# Mutating a nanobody against a PrcB family protein

The target is a protease complex subunit PrcB family protein from Thermaceae.

Target sequence: PRRKPGPNPPAFLTWPPAPSVDFRTRSVAAFFWGLKPTGGYGLEVVGITYAGGTARVILNLQSPRPGAIVTQALTSPYVILELERVSRVVFTEPSGRVLAEARE

Starting nanobody, numbered sequentially along its chain: QLQLVESGGGLVQAGGSLRLSCTASGSGYPNGWFRQGPGKEREFVAYISRFNGKAYYADSVKGRFTISRDNAKNTLYLQMNSLKSEDTAVYYCAAVVKGPYRPFFVWGKGTRVTVSS

Backbone model:
């Protein structure tokens, strides 16, 4: 992939070998929300828009409400997406708030 | 293969209403509406969360458009009220699909909405 995972990746990261991504015409991007103490955290892709060599990936991030019944296990929400060929990816909420960005 | 089919577009006078529908063939789960106006980039319109059913809207349509789903029919709707000339666009429904290796984003073929003044 064209982008490394977040600051605390597992010791080894392995991508599936096939079908291959043709990086001359496609890009791959990842967002790692980070380690969470429980279940109940949601990460959804709302959509992707493209402008000027930049892909804007719109994400909906949801945390459990106080008092919600959740699994008592560590979780690590993430998404890995295949995109049209771009030089920059910006992850935002639907409001436009920037969550993260990456460059080639 | 997954196909998303939009319907309900047409010509309407400003101030009028239209209801768009999107039906998925196959295992798709459409959750969002986007639009592309003449000479413009495709832009976000509305999204309904698969996780909790909450709806989200672009500021330009908030209060006028309502997104909803009929899960039994696997059909996504967009109720558009108080239409303005600026709403003229091709409207696309959208879904994220789990692929064998990575999820990918798909669009429908679009339905044209023209708002005349």
């Amino acid at each position: 992939p064209r982008r490394k995972p977040g600051p605390n990746p597992p010791a080894f990261l392995t991508w599936p070998p096939a079908p291959s991504v043709d990086f001359r015409t496609r890009s791959v991007a990842a967002f790692f929300w980070g380690l969470k103490p429980t279940g109940g955290y949601g990460l959804e892709v709302v959509g992707i828009t493209y402008a000027g060599g930049t892909a804007r990936v719109i994400l909906n991030l949801q945390s459990p409400r106080p008092g919600a019944i959740v699994t008592q296990a560590l979780t690590s929400p993430y998404v890995i997406l295949e995109l049209e060929r771009v030089s920059r990816v910006v992850f935002t909420e639907p409001s436009g708030r920037v969550l993260a960005e990456a460059r080639e | 293969q997954l196909q998303l089919v939009e319907s309900g577009g047409g010509l309407v006078q400003a101030g009028g209403s239209l209801r768009l529908s999107c039906t998925a063939s196959g295992s798709g789960y459409p959750n969002g509406w986007f639009r592309q106006g003449p000479g413009k980039e495709r832009e976000f319109v509305a999204y309904i969360s698969r996780f909790n059913g909450k709806a989200y809207y672009a500021d330009s349509v908030k209060g006028r458009f309502t997104i909803s789903r009929d899960n039994a029919k696997n059909t996504l709707y967009l109720q558009m009220n108080s239409l303005k000339s600026e709403d003229t666009a091709v409207y696309y429904c959208a879904a994220v699909v789990k692929g064998p290796y990575r999820p990918f984003f798909v669009w429908g073929k679009g339905t044209r909405v023209t708002v005349s003044s």

All structures and effects on binding described here are computed predictions, not measurements.

## Arginine at 51, leucine at 103

Q: Are arginine in place of Phe51 and leucine in place of Pro103 likely to make the binder stickier toward the target?

A: Yes, it is predicted to be much stickier. Phe51 only rests against target Glu44, whereas arginine hydrogen-bonds to the target's Gln62 and Gly40 backbone, and its own backbone bonds to Glu44. Leu103 trades proline's contact with target Leu81 for Val79 and pairs backbone to backbone with target Ile80 and Glu82, plausibly helped by the amide hydrogen that proline lacks. Binder Arg102 also gains a salt bridge to Glu82. The mutations share the credit, and this candidate becomes the baseline.

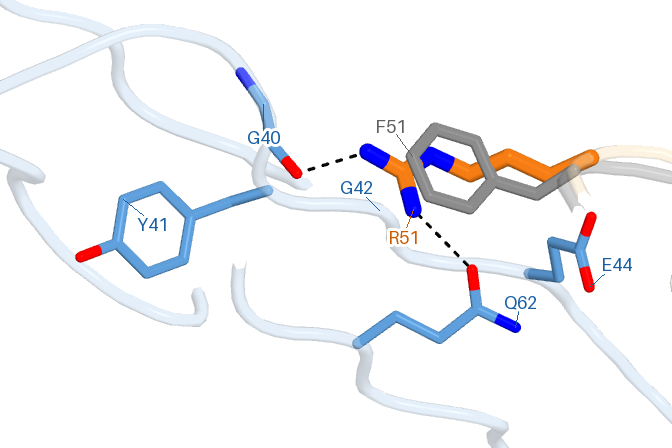
Arginine in place of Phe51 near target Gly40, Glu44 and Gln62, with the old side chain gray, the new one orange and target residues blue. Each close-up shows one of several predicted models, with close polar atoms joined by dashes; a bond that most other predictions lack is treated as absent in the text.

## Threonine at 47, methionine at 56, isoleucine at 105

Q: Are threonine in place of Tyr47, methionine in place of Tyr56 and isoleucine in place of Phe105 expected to enhance or reduce affinity?

A: They are expected to reduce it sharply. The tyrosines' hydrogen bonds to target Glu44 and Asn60 disappear, although Met56 lies against target Asn60 and Pro94. Ile105 keeps target Ile48 but loses Gly47. No single loss can be blamed, and the baseline stays.

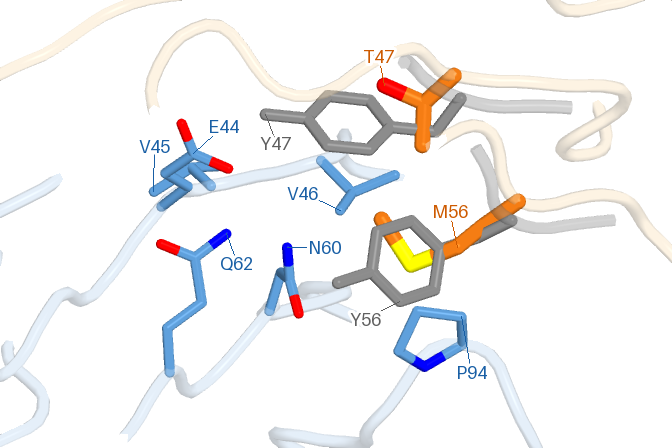
Methionine in place of Tyr56 and threonine in place of Tyr47, near target Glu44, Val46, Asn60 and Pro94.

## Arginine at 96

Q: Could arginine in place of Val96 cost the binder some of its grip on the target?

A: Yes, the predicted grip loosens greatly. Valine sits against Val45 on a target strand, which arginine only grazes, and the backbone of binder Arg50 loses its hydrogen bond to target Glu44. A long, charged side chain probably suits this nonpolar spot poorly. Valine stays.

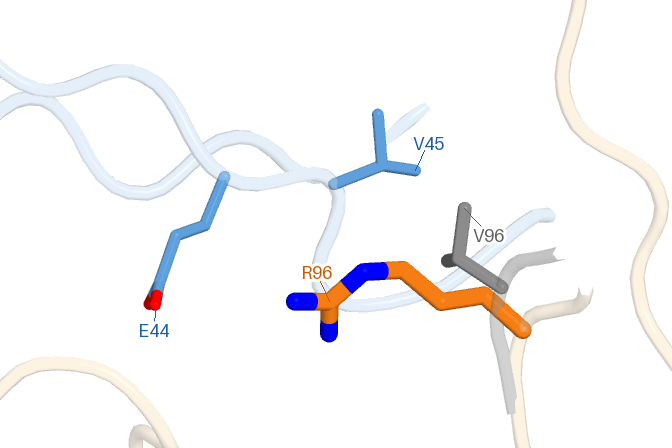
Arginine in place of Val96, beside target Glu44 and Val45.

## Lysine at 50, glutamate at 52, asparagine at 101

Q: Are lysine in place of Arg50, glutamate in place of Asn52 and asparagine in place of Tyr101 likely to make the binder stickier?

A: No, it is predicted to be less sticky. Lys50 preserves the backbone bond to target Glu44, but Glu52 loses a faint contact with target Gln62, and Asn101 leaves target Pro19 to merely brush Ile80. Losing the aromatic ring, or adding negative charge near an acidic site, may contribute. None is kept.

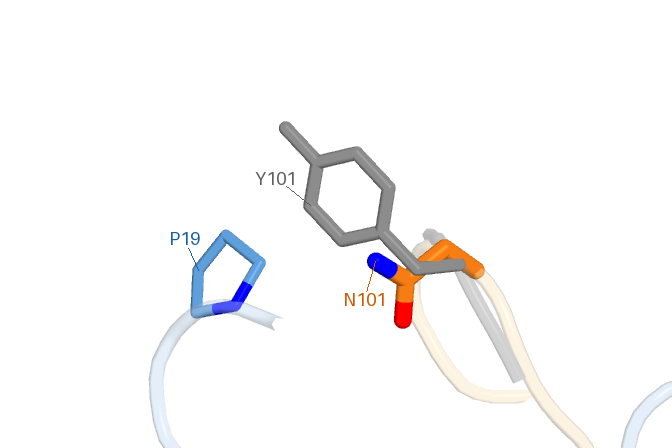
Asparagine in place of Tyr101, with target Pro19.

## Valine at 47, tryptophan at 51

Q: Are valine in place of Tyr47 and tryptophan in place of Arg51 expected to be affinity-enhancing or affinity-reducing?

A: They are expected to be strongly reducing. Val47 still touches target Val46 but has no hydroxyl to offer Glu44. Trp51 spreads over target Gly42, Leu43, Glu44, Asn60 and Gln62 without making arginine's hydrogen bonds. Broader contact apparently cannot make up for the polar bonds lost at both positions, and the baseline stands.

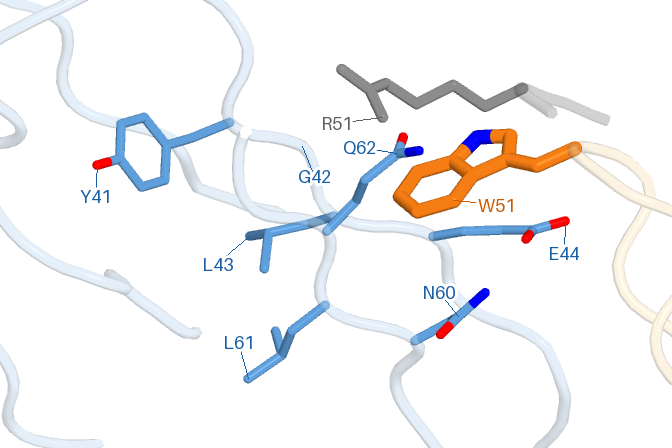
Tryptophan in place of Arg51, among target Gly42, Leu43, Glu44, Asn60 and Gln62.

## Methionine at 47

Q: Could methionine in place of Tyr47 cost the binder some of its grip?

A: Yes, the modelled grip loosens drastically. Tyrosine hydrogen-bonds to target Glu44 while resting on Val46. With methionine, the binder cannot be placed reliably, so its new contacts are unknown. This lone mutation suggests that tyrosine's rigid ring and hydroxyl help anchor the interface. Tyr47 stays.

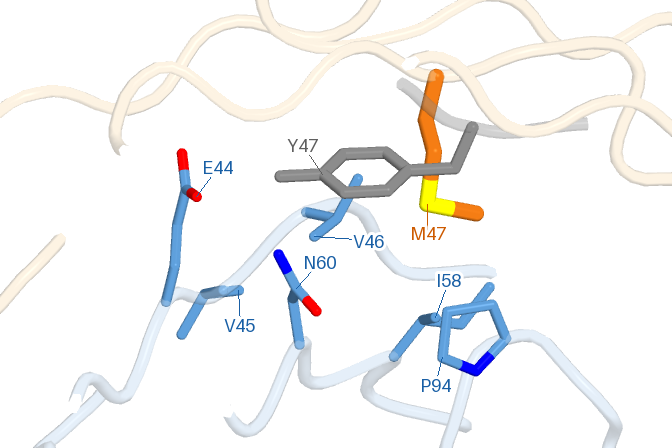
Methionine in place of Tyr47, with target Glu44, Val46 and Asn60.

## Proline at 49, histidine at 102

Q: Are proline in place of Ser49 and histidine in place of Arg102 likely to make the binder stickier?

A: No, it is predicted to be far less sticky. Proline gives up serine's hydrogen bonds to target Glu44 and Gln62, and neighboring binder residues Arg50 and Arg51 lose bonds too, perhaps because its ring constrains the backbone. His102 replaces the salt bridge to target Glu82 with a hydrogen bond. Both mutations are dropped.

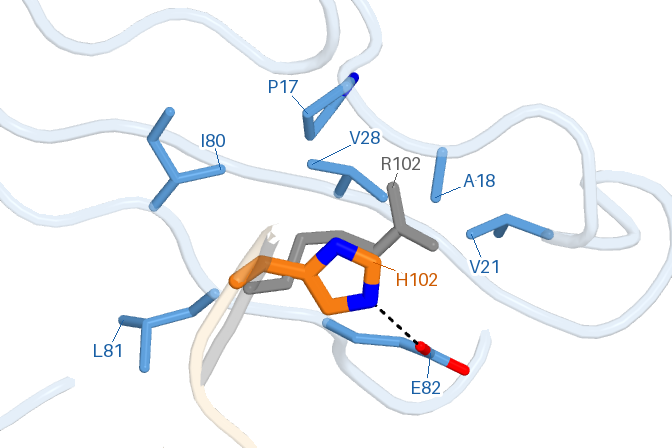
Histidine in place of Arg102, near target Val21, Ile80 and Glu82.

## Asparagine at 51, isoleucine at 102

Q: Are asparagine in place of Arg51 and isoleucine in place of Arg102 expected to raise or lower affinity?

A: They are expected to lower it greatly. The shorter Asn51 finds no lasting partner. The binder shifts, and Ile102 meets target Phe91, Ala100, Glu101 and Ala102 instead of Ile80 and Glu82. Removing polar contacts from two loops at once may let it slide. The baseline is retained.

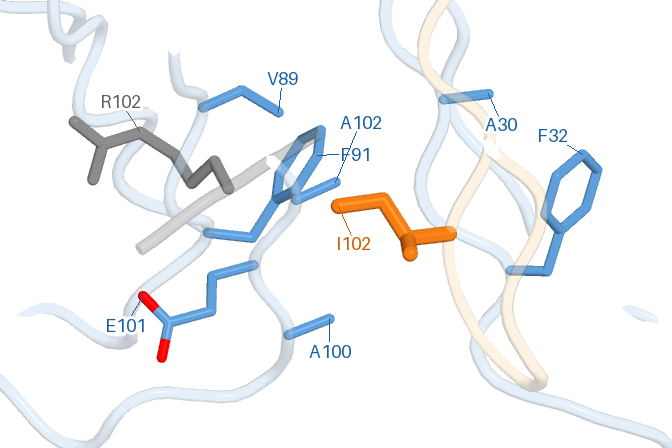
Isoleucine in place of Arg102 near target Phe91, Ala100, Glu101 and Ala102, with the old binder laid onto the new pose.

## Histidine at 47, methionine at 102, tryptophan at 103

Q: Could histidine in place of Tyr47, methionine in place of Arg102 and tryptophan in place of Leu103 cost the binder some grip?

A: Yes, the computed grip loosens. His47 misses the hydrogen bond to target Glu44, and Met102 gains target Val21 but cannot form the salt bridge to Glu82. Trp103 preserves the backbone pairing and adds target Val45. The extra nonpolar contact seems too little to offset the losses, and the candidate is set aside.

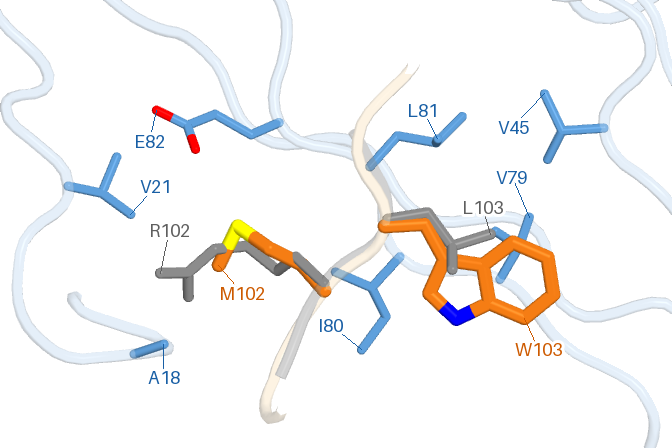
Methionine in place of Arg102 and tryptophan in place of Leu103, near target Val21, Val45, Val79 and Glu82.

## Histidine at 49, leucine at 50, valine at 103

Q: Are histidine in place of Ser49, leucine in place of Arg50 and valine in place of Leu103 likely to make the binder stickier?

A: No, it is predicted to be much less sticky. The old residues hydrogen-bond to target Glu44, Gln62, Ile80 and Glu82 between them. The candidate has no trustworthy bound arrangement, so contacts cannot explain the result. The baseline holds.

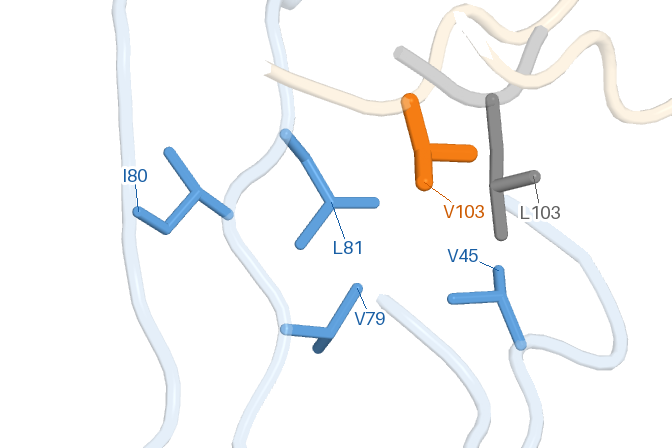
Valine in place of Leu103, with target Val45, Val79, Ile80 and Leu81.

## Leucine at 56

Q: Is leucine in place of Tyr56 expected to be affinity-enhancing or affinity-reducing?

A: It is expected to be enhancing. Leucine still lies against target Asn60 but gives up the hydrogen bond to it, and binder Arg50 loses its backbone bond to target Glu44. These contacts do not explain the gain, though they suggest the bond to Asn60 is dispensable. Leu56 joins the baseline.

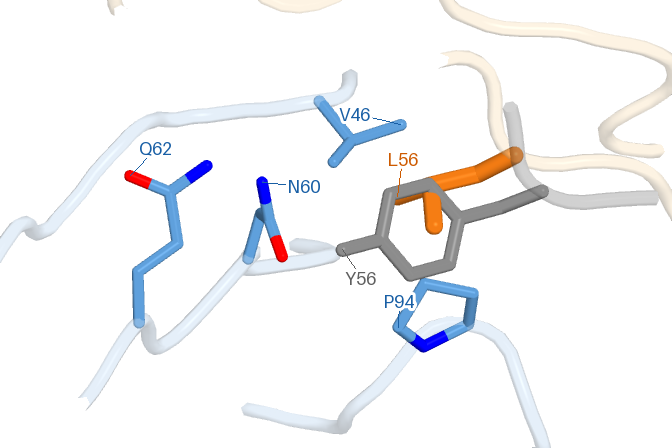
Leucine in place of Tyr56, near target Val46, Asn60, Gln62 and Pro94.

## Arginine at 96, glycine at 102, threonine at 104

Q: Could arginine in place of Val96, glycine in place of Arg102 and threonine in place of Phe104 weaken the binder's grip?

A: Yes, the predicted grip weakens. Arg96 and Thr104 hydrogen-bond to the target backbone at Val45 and Glu82, respectively. However, the phenylalanine ring no longer covers Glu82, and Gly102 surrenders the salt bridge and contacts with target Val21 and Val28. The new bonds apparently fail to compensate, and nothing carries forward.

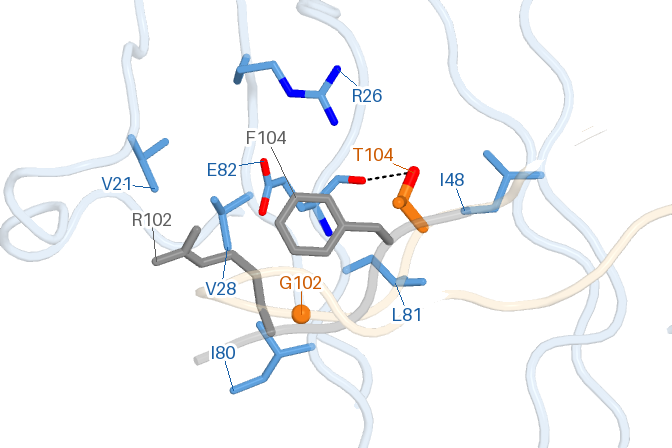
Glycine in place of Arg102 and threonine in place of Phe104, near target Val21, Val28, Ile80 and Glu82.

## Arginine at 96, with Leu56 present

Q: Is arginine in place of Val96, by itself, likely to make the current baseline stickier?

A: No, it is predicted to be far less sticky. Valine's contact with target Val45 gives way to glancing touches on Glu44 and Val45. Binder Tyr101 and Phe105 pick up contacts, yet the result matches that on the earlier baseline, strengthening the inference that arginine fits poorly here. Val96 remains.

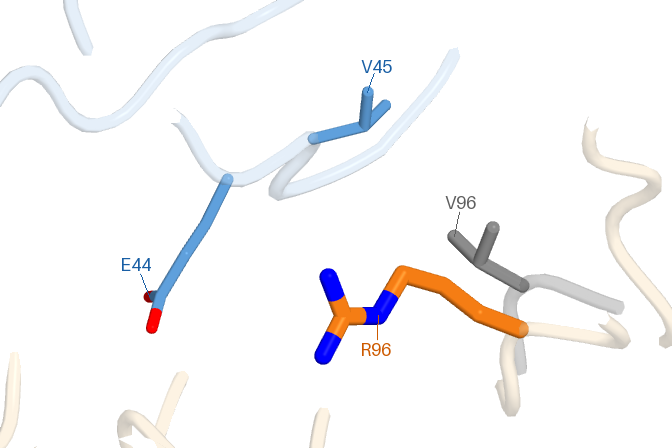
Arginine in place of Val96, with target Glu44 and Val45.

## Tyrosine at 49, valine at 51

Q: Are tyrosine in place of Ser49 and valine in place of Arg51 expected to enhance or reduce affinity?

A: They are expected to reduce it steeply. Tyr49 leans on target Glu44 without serine's hydrogen bonds to Glu44 and Gln62, probably because its hydroxyl sits too far out. Val51 holds none of arginine's contacts. Neither mutation is adopted.

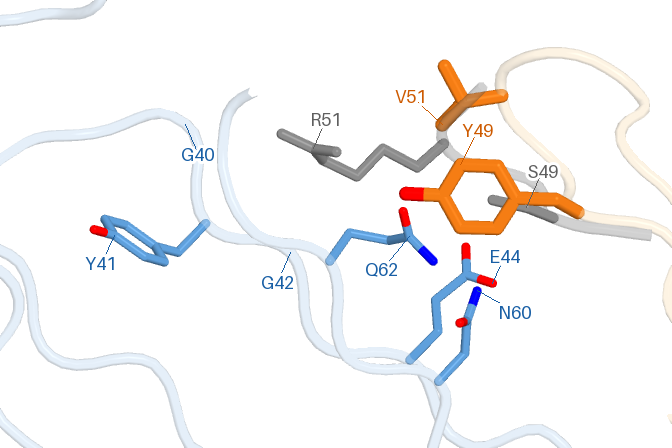
Tyrosine in place of Ser49 and valine in place of Arg51, near target Gly40, Glu44 and Gln62.

## Proline at 55, glycine at 102, isoleucine at 105

Q: Could proline in place of Ala55, glycine in place of Arg102 and isoleucine in place of Phe105 cost the binder some grip?

A: No, the predicted grip tightens. Binder position 55 has no stable target contact before or after, and Ile105 keeps target Gly47 and Ile48. Gly102 loses the salt bridge to target Glu82, but binder Tyr101 gains target Val21, binder Leu103 gains target Val45, and binder Arg50 recovers its bond to target Glu44. Glycine may let its loop settle differently, or proline may stiffen the binder, but neither effect is isolated. All three enter the baseline.

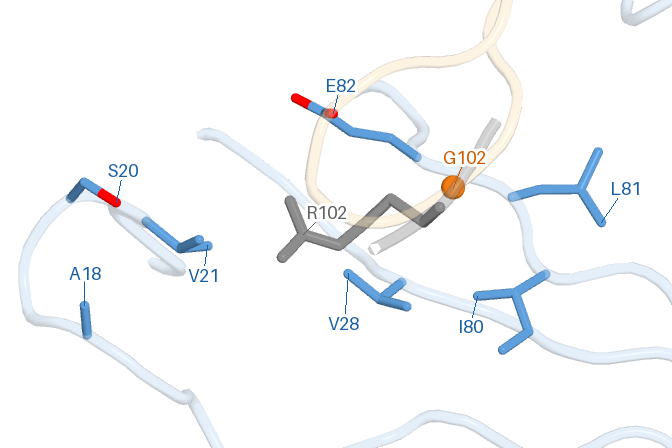
Glycine in place of Arg102, near target Val21, Val28, Ile80 and Glu82.

## Proline at 103, leucine at 105

Q: Are proline in place of Leu103 and leucine in place of Ile105 likely to make the binder stickier?

A: No, it is predicted to be much less sticky. Proline still touches target Val45 and Val79, but the backbone bonds to Ile80 and Glu82 vanish. Leu105 loses target Ile48, and binder Trp107 loses target Thr49. The broken pairing is a plausible cause, though Leu105 may share the blame. Both are discarded.

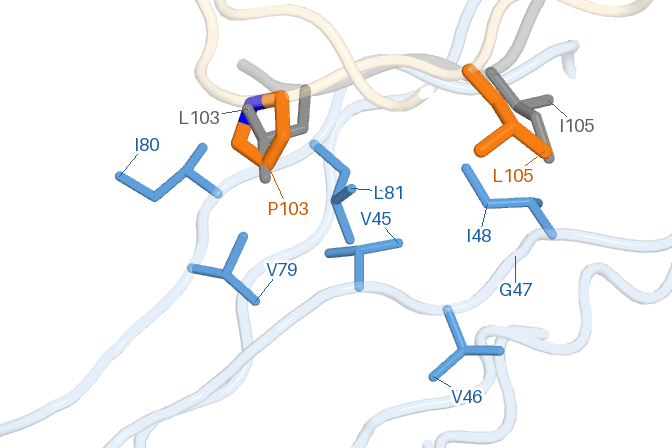
Proline in place of Leu103 and leucine in place of Ile105, near target Val45, Gly47, Ile48, Val79 and Ile80.

## Isoleucine at 51, leucine at 96

Q: Are isoleucine in place of Arg51 and leucine in place of Val96 expected to be affinity-enhancing or affinity-reducing?

A: They are expected to be neither. Ile51 loses arginine's hydrogen bonds but nestles against target Gly42 and Glu44, while Leu96 maintains the nonpolar contact with target Val45. Arginine thus seems replaceable, at least alongside Leu96. The baseline is unchanged.

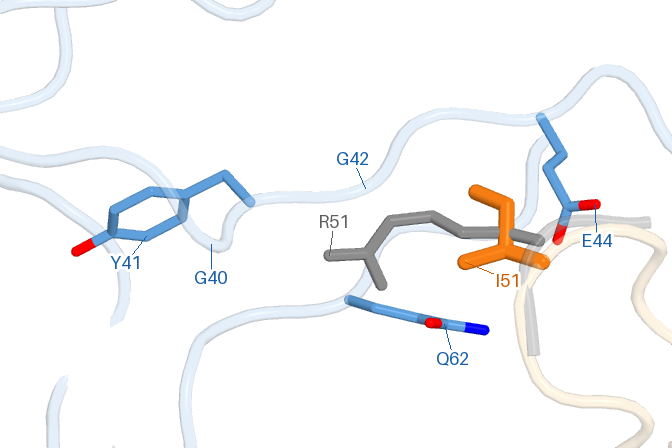
Isoleucine in place of Arg51, near target Gly40, Gly42, Glu44 and Gln62.

## What this target wants from a binder

The best design carries Arg51, Pro55, Leu56, Gly102, Leu103 and Ile105, and is predicted to bind far better than the starting nanobody.

Final sequence: QLQLVESGGGLVQAGGSLRLSCTASGSGYPNGWFRQGPGKEREFVAYISRRNGKPLYADSVKGRFTISRDNAKNTLYLQMNSLKSEDTAVYYCAAVVKGPYGLFIVWGKGTRVTVSS

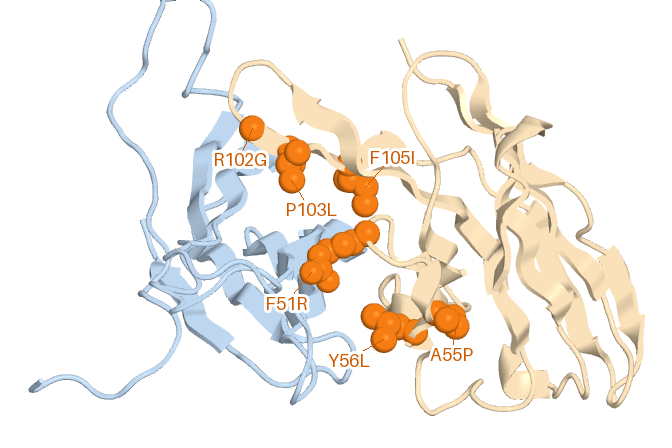
The whole final complex, with the target pale blue, the binder pale orange and side chains that differ from the start as orange spheres.

The predictions favor hydrogen-bonding partners for the target's strand residues Glu44 and Gln62: tyrosine at binder position 47, a small serine at 49 and arginine at 51, where isoleucine is comparable when paired with Leu96. They also favor a nonpolar residue at binder position 103 whose backbone can pair with target Ile80 and Glu82.

Around these bonds, the favored binder side chains are hydrophobic: Val96 on target Val45, Leu56 on target Asn60, and Ile105 on target Gly47 and Ile48. Binder Phe34 and Phe44 cover target Val46, though no candidate tests them. The salt bridge from binder position 102 appears optional.

The clearest things to avoid are arginine at binder position 96 and methionine at 47, and every other candidate lacking Tyr47 also fares worse. Proline at 103, and proline or bulky rings at 49, look unfavorable too, although those predictions come only from combined mutations.